Review of antibody Fv variants against a bacterial HMA domain

The binder covers a mostly helical face of a bacterial HMA domain-containing protein, where histidines and glutamates lie among a lysine and several nonpolar side chains. It is an antibody Fv with a heavy and a light chain, and residues are numbered sequentially along each. Every structure and binding outcome here is a prediction, and nothing has been measured.

Target sequence: MSEIEFYVPAMHCAHCIHTIKMELHELNGVRAVEADLSSKKVRVQYEAPATPESIEKLLVEINYPPQKA

Starting Fv: VH: EVQLVESGGGLVQPGGSLRLSCAASGFPFYRSRMNWVRQAPGKGLEWVGQIGSKYRDYTTHYAESVKGRFTISRDDSKNSLYLQMNSLKTEDTAVYYCARGLSGDPDSSYWGQGTTVTVSS VL: DIVMTQTPLSLSVTPGQPASISCKSSQSLVFPSSDTLLNWVLQKPGQSPQRLIYEISLRSSGVPDRFSGSGSGTDFTLKISRVEAEDVGVYYCMQDLSLPTFGQGTKLEIK

A model of the two together, with the target as the first chain:
Amino acid sequence: MSEIEFYVPAMHCAHCIHTIKMELHELNGVRAVEADLSSKKVRVQYEAPATPESIEKLLVEINYPPQKA
Amino acid sequence: EVQLVESGGGLVQPGGSLRLSCAASGFPFYRSRMNWVRQAPGKGLEWVGQIGSKYRDYTTHYAESVKGRFTISRDDSKNSLYLQMNSLKTEDTAVYYCARGLSGDPDSSYWGQGTTVTVSS
Amino acid sequence: DIVMTQTPLSLSVTPGQPASISCKSSQSLVFPSSDTLLNWVLQKPGQSPQRLIYEISLRSSGVPDRFSGSGSGTDFTLKISRVEAEDVGVYYCMQDLSLPTFGQGTKLEIK
Repeated sequence: MSEIEFYVPAMHCAHCIHTIKMELHELNGVRAVEADLSSKKVRVQYEAPATPESIEKLLVEINYPPQKA
Repeated sequence: EVQLVESGGGLVQPGGSLRLSCAASGFPFYRSRMNWVRQAPGKGLEWVGQIGSKYRDYTTHYAESVKGRFTISRDDSKNSLYLQMNSLKTEDTAVYYCARGLSGDPDSSYWGQGTTVTVSS
Repeated sequence: DIVMTQTPLSLSVTPGQPASISCKSSQSLVFPSSDTLLNWVLQKPGQSPQRLIYEISLRSSGVPDRFSGSGSGTDFTLKISRVEAEDVGVYYCMQDLSLPTFGQGTKLEIK
């Protein structure tokens, strides 16, 4: 089990959190997603076949691109 | 607007086969996990099976009561979900719903109107 | 499989009075990171099911605030603070932590 954190500045409301969680849970290997509106941080617990790259690509596809904090 | 429209229900004899379709629109079907849920007359909701999106390699899962008899497939180019039902039994009589997202985000959780399957002699 | 058990299976309520429905799961529905995959679904007479509550307590769009969900671990509750005639139907709890499973349903009627 691995963990990664993303900074997602486009995440600005509760609806955004629910969308991100639902979409990321569709990715095989994603076990848990936690998001915080105040910090704009998204934490993902994952295992194979999910990777940081595949998680990031999906975030971009759903219009929540991660950035450097 | 999100729409899910089931079709293909009907009357069939025990041991017969039937193929249900679900036409989807108004959401990104290609990355959505899809479900079949059924409801026998006067009974509660029963999950039938699920097919993942390309992000889950289209992996399928089935309720024990239908394993080996039912097959779920999808065609992302047509925004369509399918349920192939073989070796039908009288206890398969139900309204069959296709559904997106049984949990999670309410704006991406939708049910169709259902299509009726009757299995009787 | 995760078994979902609802009580009561039937409720008859005077309009304006509260209602409470219990749902118990055979396993904890809470992920270590606080994700919870417990939903409440309403099926009104002659209609397809619709999502009412998700993630234990979050109301779907358009759901009145007289509906509230609560609970944790294996014990969950749906409350309606003031039942109205439009609330009649069958309420199901449902989990999607593992392969989805539904409770037996609770039929709500107006007396």

In the starting model, heavy R31 and R33 form salt bridges with target E23 and E26, while heavy Y30 and Y55 hydrogen-bond to target E61. The light chain lies over target H18, K21 and H25. Each round mutates the template, meaning the best design so far, and is judged against it.

Round 1. Relative to the template, heavy R33Y weakens the predicted association with the target. In CDR-H1, the arginine lies against target E26 and pairs with its charge. The tyrosine variant cannot be placed reliably on the target, so its contacts are unknown. The likely cost is the salt bridge, which a neutral ring cannot supply. The template keeps R33.

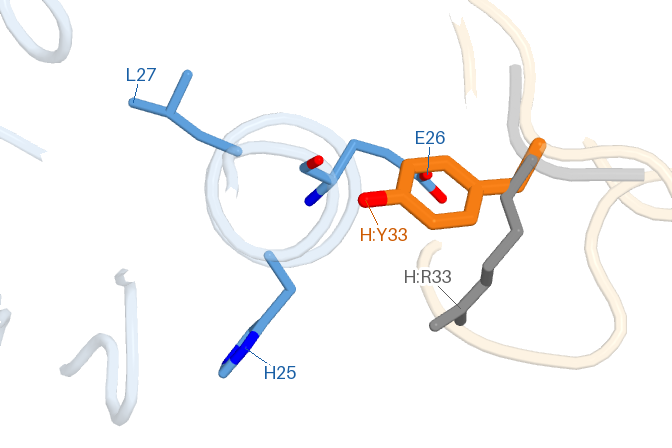
Heavy R33Y overlaid on the template's pose, with the old side chain in gray, the new one in orange and target H25, E26 and L27 in blue. Here and below, any dashes link polar atoms that lie close in one sampled model; a bond that most other predictions lack is treated as absent in the text.

Round 2. With heavy S32D and light E55D, the Fv is predicted to bind more loosely. Heavy S32 in CDR-H1 has no consistent target contact, and light E55 in CDR-L2 only grazes target H18 and K21. The variant has no dependable pose, and these sparse contacts do not explain the loss or show which mutation causes it. Neither is kept.

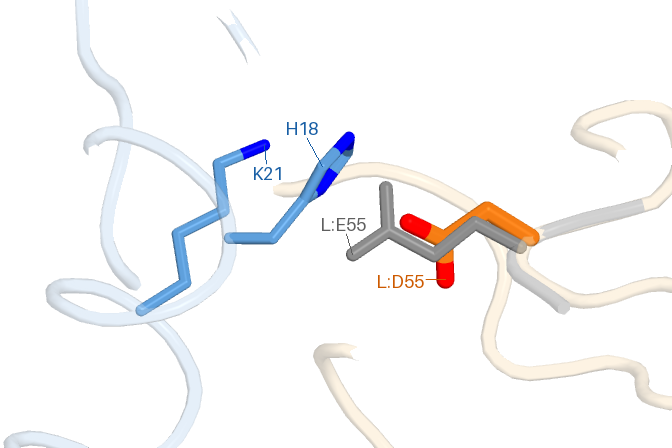
Light E55D overlaid on the template's pose, beside target H18 and K21.

Round 3. Predicted binding after heavy Y55W/R100T is reduced. Heavy Y55 in CDR-H2 rests against target L27 and L58, makes a backbone-to-backbone hydrogen bond with target N28 and also bonds to target E61. Heavy R100 merely brushes target M22. Tryptophan is bulkier than tyrosine and lacks its hydroxyl, which makes it the more natural suspect, but the variant's placement is uncertain and the mutations are not tested separately. The template stands.

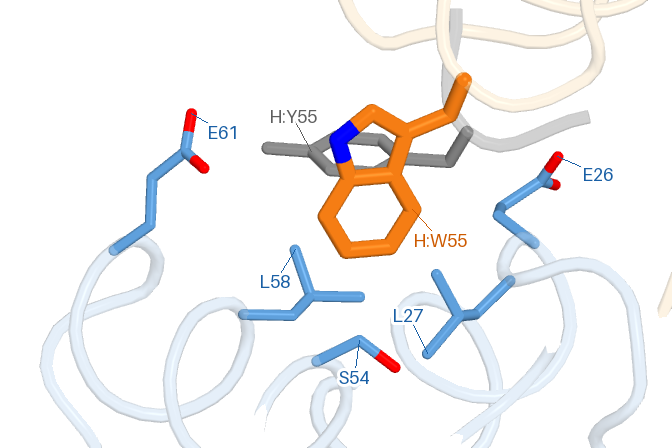
Heavy Y55W overlaid on the template's pose, among target E26, L27, S54, L58 and E61.

Round 4. Heavy Y30E is expected to impair binding. This CDR-H1 tyrosine both leans on target E61 and hydrogen-bonds to it. No trustworthy pose emerges for the variant, but glutamate would remove the ring and bring a negative charge close to another, plausibly turning a favorable contact into repulsion. Heavy Y30 stays.

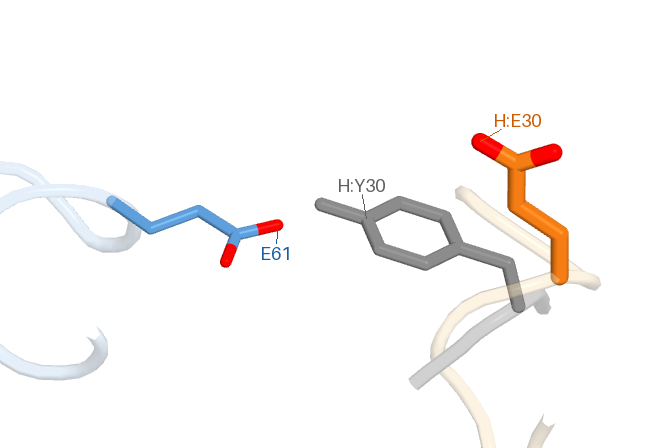
Heavy Y30E overlaid on the template's pose, next to target E61.

Round 5. Compared with the template, heavy R56K with light F31N greatly strengthens the modelled association. In CDR-H2, lysine does what arginine does, bonding to the backbone of target H25 and lying against target E26. In CDR-L1, asparagine gives up most of the phenylalanine's contact with target H25, while nearby light S33 gains hydrogen bonds to that histidine and to the backbone of target V33. Heavy Y55 gains a backbone hydrogen bond to target N28 but loses its packing against target L58, as heavy Y30 does against target E61. The smaller residue at light 31 may let its loop settle into better hydrogen bonding, though neither mutation can be credited alone. Both enter the template.

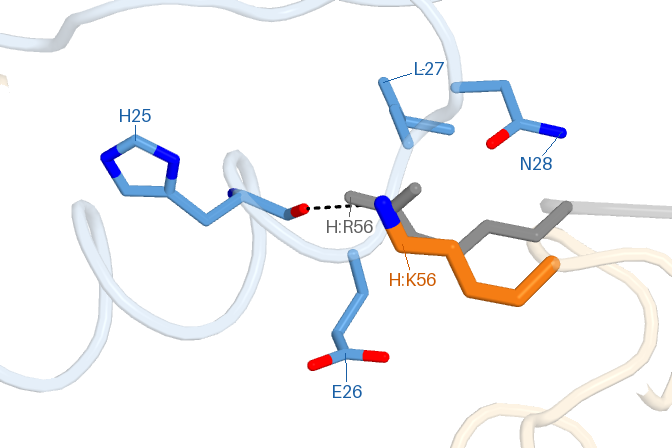
Heavy R56K with target H25, E26, L27 and N28.

Round 6. Carrying heavy R31E/D107L, the Fv is predicted to bind far more loosely. Heavy R31 in CDR-H1 forms a salt bridge with target E23, whereas glutamate puts a like charge near both target E23 and E61. In CDR-H3, leucine packs against target H15, which the aspartate hardly reaches. The charge reversal probably outweighs any benefit from that packing, although the pair leaves this unproven. Both are dropped.

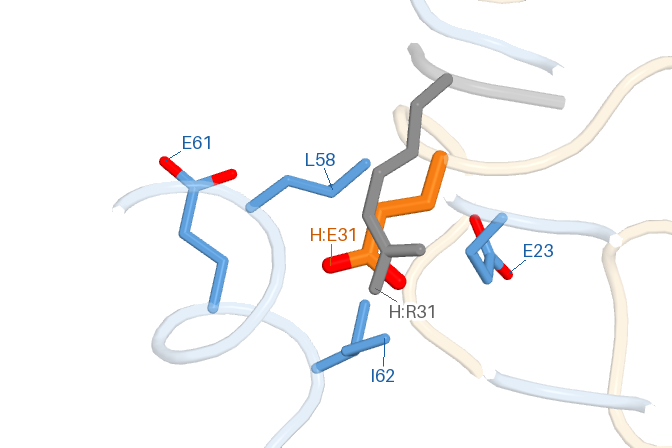
Heavy R31E with target E23, L58, E61 and I62.

Round 7. Computed binding after heavy D57Q/L102I is essentially unchanged. In CDR-H2, glutamine loses the aspartate's faint contact with target N28. In CDR-H3, leucine skims target H18 and M22, while isoleucine sits firmly against the methionine. Light L37 also comes to rest on target M22, and heavy Y55 loses a backbone hydrogen bond to target N28. These gains and losses may cancel, or each may matter little. The template is retained.

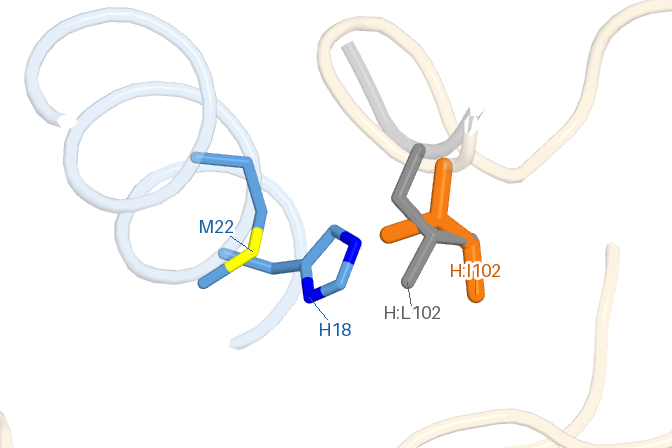
Heavy L102I with target H18 and M22.

Round 8. Heavy D105G with light E55N is expected to improve binding. Heavy 105 in CDR-H3 is marginal either way, with aspartate grazing target T19 and glycine grazing target H18 and T19. Light N55 keeps the glutamate's packing against target H18 but loses its hydrogen bond. Elsewhere, light L37 meets target M22, light L58 meets target H15 and heavy Y55 gains a backbone-to-backbone bond with target N28, while light D35 loses its packing against target K21. Removing two acidic side chains may help the neighboring leucines seat, but the share of each mutation is unknown. Both are carried forward.

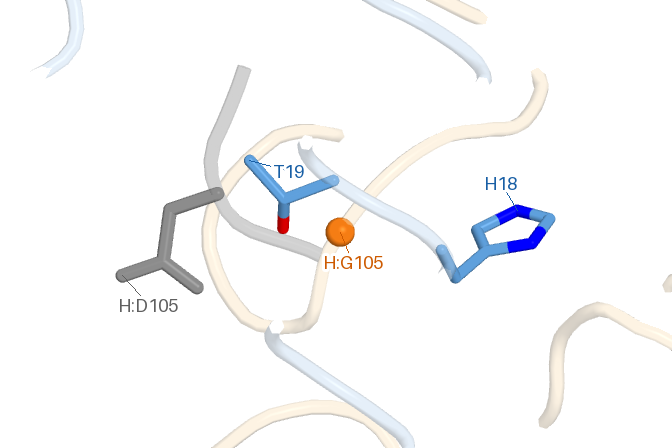
Heavy D105G with target H18 and T19.

Round 9. Relative to the template, light S98D does not appreciably alter the predicted association. Neither serine nor aspartate at this CDR-L3 position makes a lasting contact with the target, so the added charge presumably lies too far away to matter. The template keeps serine.

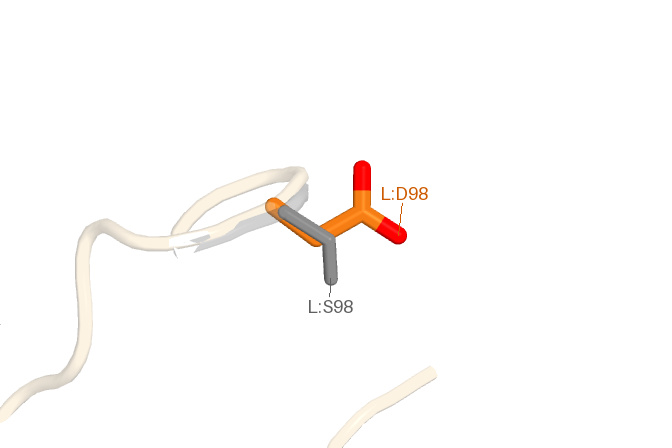
Light S98D, with no target residue near enough to be drawn.

Round 10. With light D35L, the Fv is predicted to bind far more tightly. The CDR-L1 aspartate lies against target H18 and forms a salt bridge with target K21. Leucine gives up that bridge and packs across target H18, K21 and M22, and heavy S103 gains a backbone hydrogen bond to target H18. Here the gain belongs to a single mutation. A histidine ring, a methionine and the hydrocarbon stem of a lysine can form a fairly nonpolar patch, which probably suits leucine better than a carboxylate that must shed water to approach it. Light L35 joins the template.

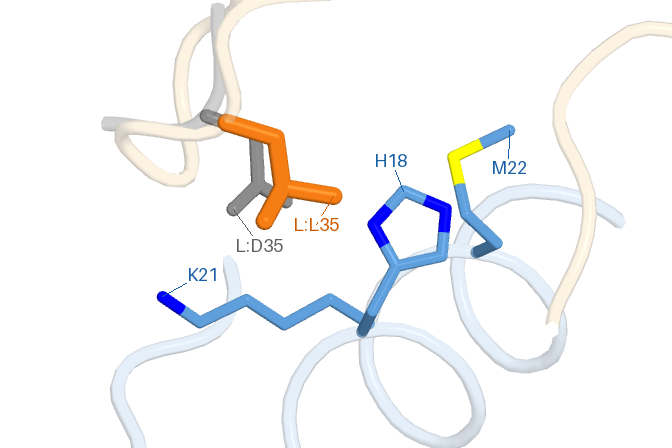
Light D35L with target H18, K21 and M22.

Round 11. Modelled binding after light P32G is reduced. This CDR-L1 proline only brushes target R31 and A32, and glycine retains just the faint contact with target A32. So small a difference hardly explains the result. Proline restricts the backbone while glycine frees it, so the loop carrying light S33 and L35 may become less well ordered. Proline stays.

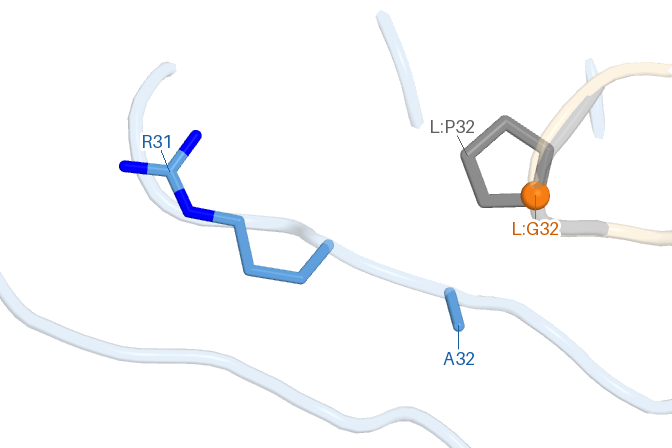
Light P32G with target R31 and A32.

Round 12. Light N31Q/N55Y is expected to impair binding severely. In the template, light N31 makes glancing contact with target H25, and light N55 lies against target H18. Both replacements are larger and could crowd the light chain's fit along the target helix. With no reliable pose for the variant, that remains a guess, and neither mutation can be singled out. Both asparagines remain.

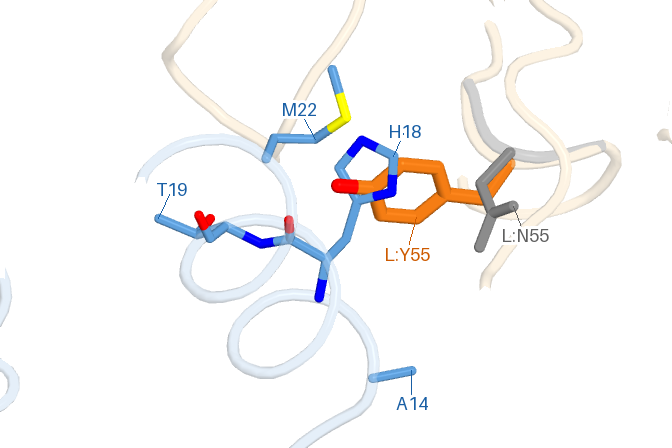
Light N55Y overlaid on the template's pose, near target A14, H18, T19 and M22.

Round 13. Against the template, heavy K56Y with light L35Y greatly weakens the computed association. Heavy K56 bonds to the backbone of target H25 and lies along target E26, while light L35 covers target H18, K21 and M22. The variant finds no convincing placement. One tyrosine removes a positive charge beside a glutamate and the other may be too large for the leucine's patch, so either or both could be responsible. Neither is adopted.

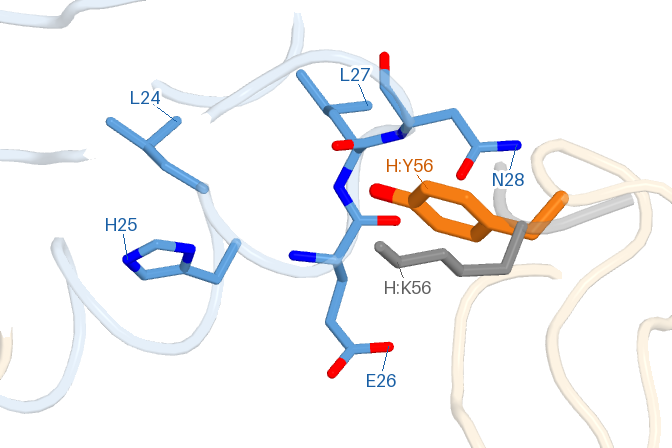
Heavy K56Y overlaid on the template's pose, beside target L24, H25, E26, L27 and N28.

Round 14. With heavy K56S and light S33W, the Fv is predicted to bind much more loosely. Light S33 in CDR-L1 nestles against target K21 and V33, bonding to target H25, to the backbone of target V33 and, through its own backbone, to target K21. The variant adopts a different pose, in which tryptophan lies on target M1, R31 and Q45. Heavy S56 touches target N28 and bonds to its backbone, replacing the lysine's contacts with target H25 and E26. Tryptophan probably cannot fit the serine's niche, though losing the lysine may contribute too. The template is unchanged.

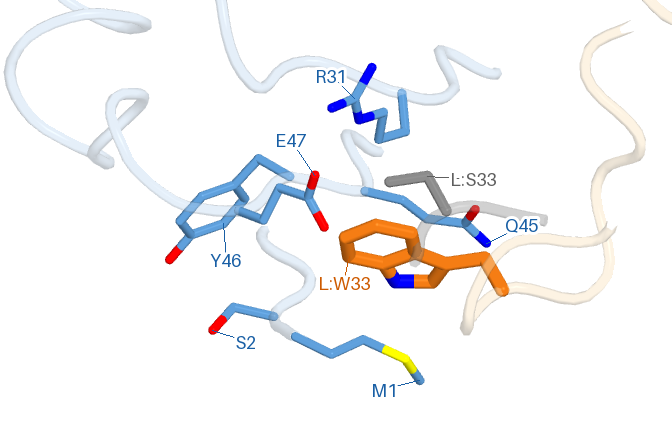
Light S33W with the template overlaid on the variant's pose, showing target M1, S2, R31, Q45, Y46 and E47.

Round 15. Predicted binding after heavy K56Q with light Y54T is sharply reduced. Glutamine bonds to the side chain and backbone of target E26, in place of the lysine's bond to the backbone of target H25. Light Y54, a framework residue, covers target H15 and H18 and hydrogen-bonds to the former, whereas threonine reaches only H18. Light L58 gains contact with target H18, but the hydrogen bonds from heavy D57 to target N28 and from heavy S103 to target H18 disappear. Losing the ring, the positive charge or both could account for the drop. Neither mutation is kept.

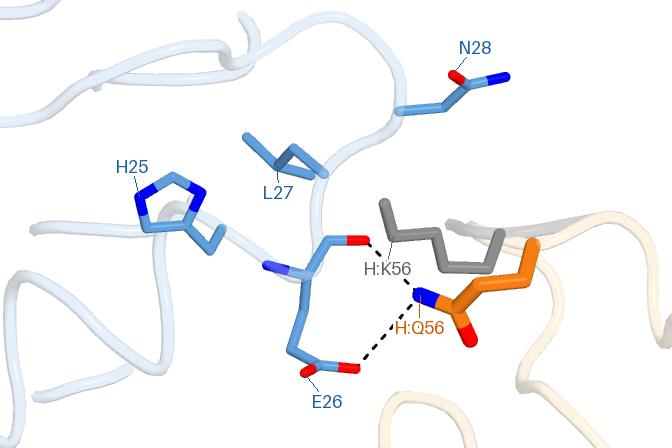
Heavy K56Q with target H25, E26, L27 and N28.

The best design overall is the template from round 10, carrying heavy R56K/D105G and light F31N/D35L/E55N. It is predicted to bind far better than the starting Fv, and its interface is modelled with confidence.

Final Fv: VH: EVQLVESGGGLVQPGGSLRLSCAASGFPFYRSRMNWVRQAPGKGLEWVGQIGSKYKDYTTHYAESVKGRFTISRDDSKNSLYLQMNSLKTEDTAVYYCARGLSGGPDSSYWGQGTTVTVSS VL: DIVMTQTPLSLSVTPGQPASISCKSSQSLVNPSSLTLLNWVLQKPGQSPQRLIYNISLRSSGVPDRFSGSGSGTDFTLKISRVEAEDVGVYYCMQDLSLPTFGQGTKLEIK

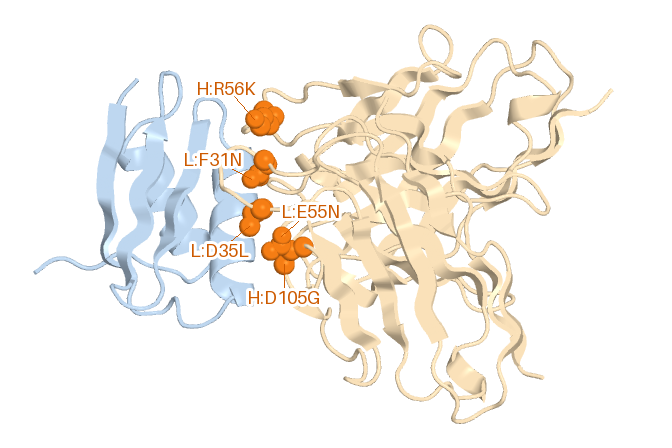
The whole final complex, with the target in pale blue, the binder in pale orange and the side chains that differ from the start as orange spheres.

On the heavy chain, the predictions favor positive charges and hydrogen-bond donors facing the target's glutamates: arginines at 31 and 33 for target E23 and E26, and tyrosines at 30 and 55 for target E61. Heavy 56 appears to suit a long, basic side chain that reaches the backbone of target H25. Lysine serves in the best design, although this position is never mutated alone.

On the light chain, they favor a close, largely uncharged fit along the histidine-bearing helix. The clearest evidence is for leucine at 35, over target H18, K21 and M22, even at the cost of a salt bridge. Proline at 32 is preferred to glycine. Paired mutations give less direct support to a small hydrogen-bonding serine at 33, compact asparagines at 31 and 55 and tyrosine at 54, as well as glycine at heavy 105. Light L37 and L58 complete the packing over target M22, A14 and H15.

The predictions argue against acidic residues at heavy 30 or 31, removing the charge at heavy 33 and loosening CDR-L1. Large aromatic replacements at light 33, 35 and 55 or heavy 55 also deserve caution, since each appears only in a double mutant with weaker predicted binding.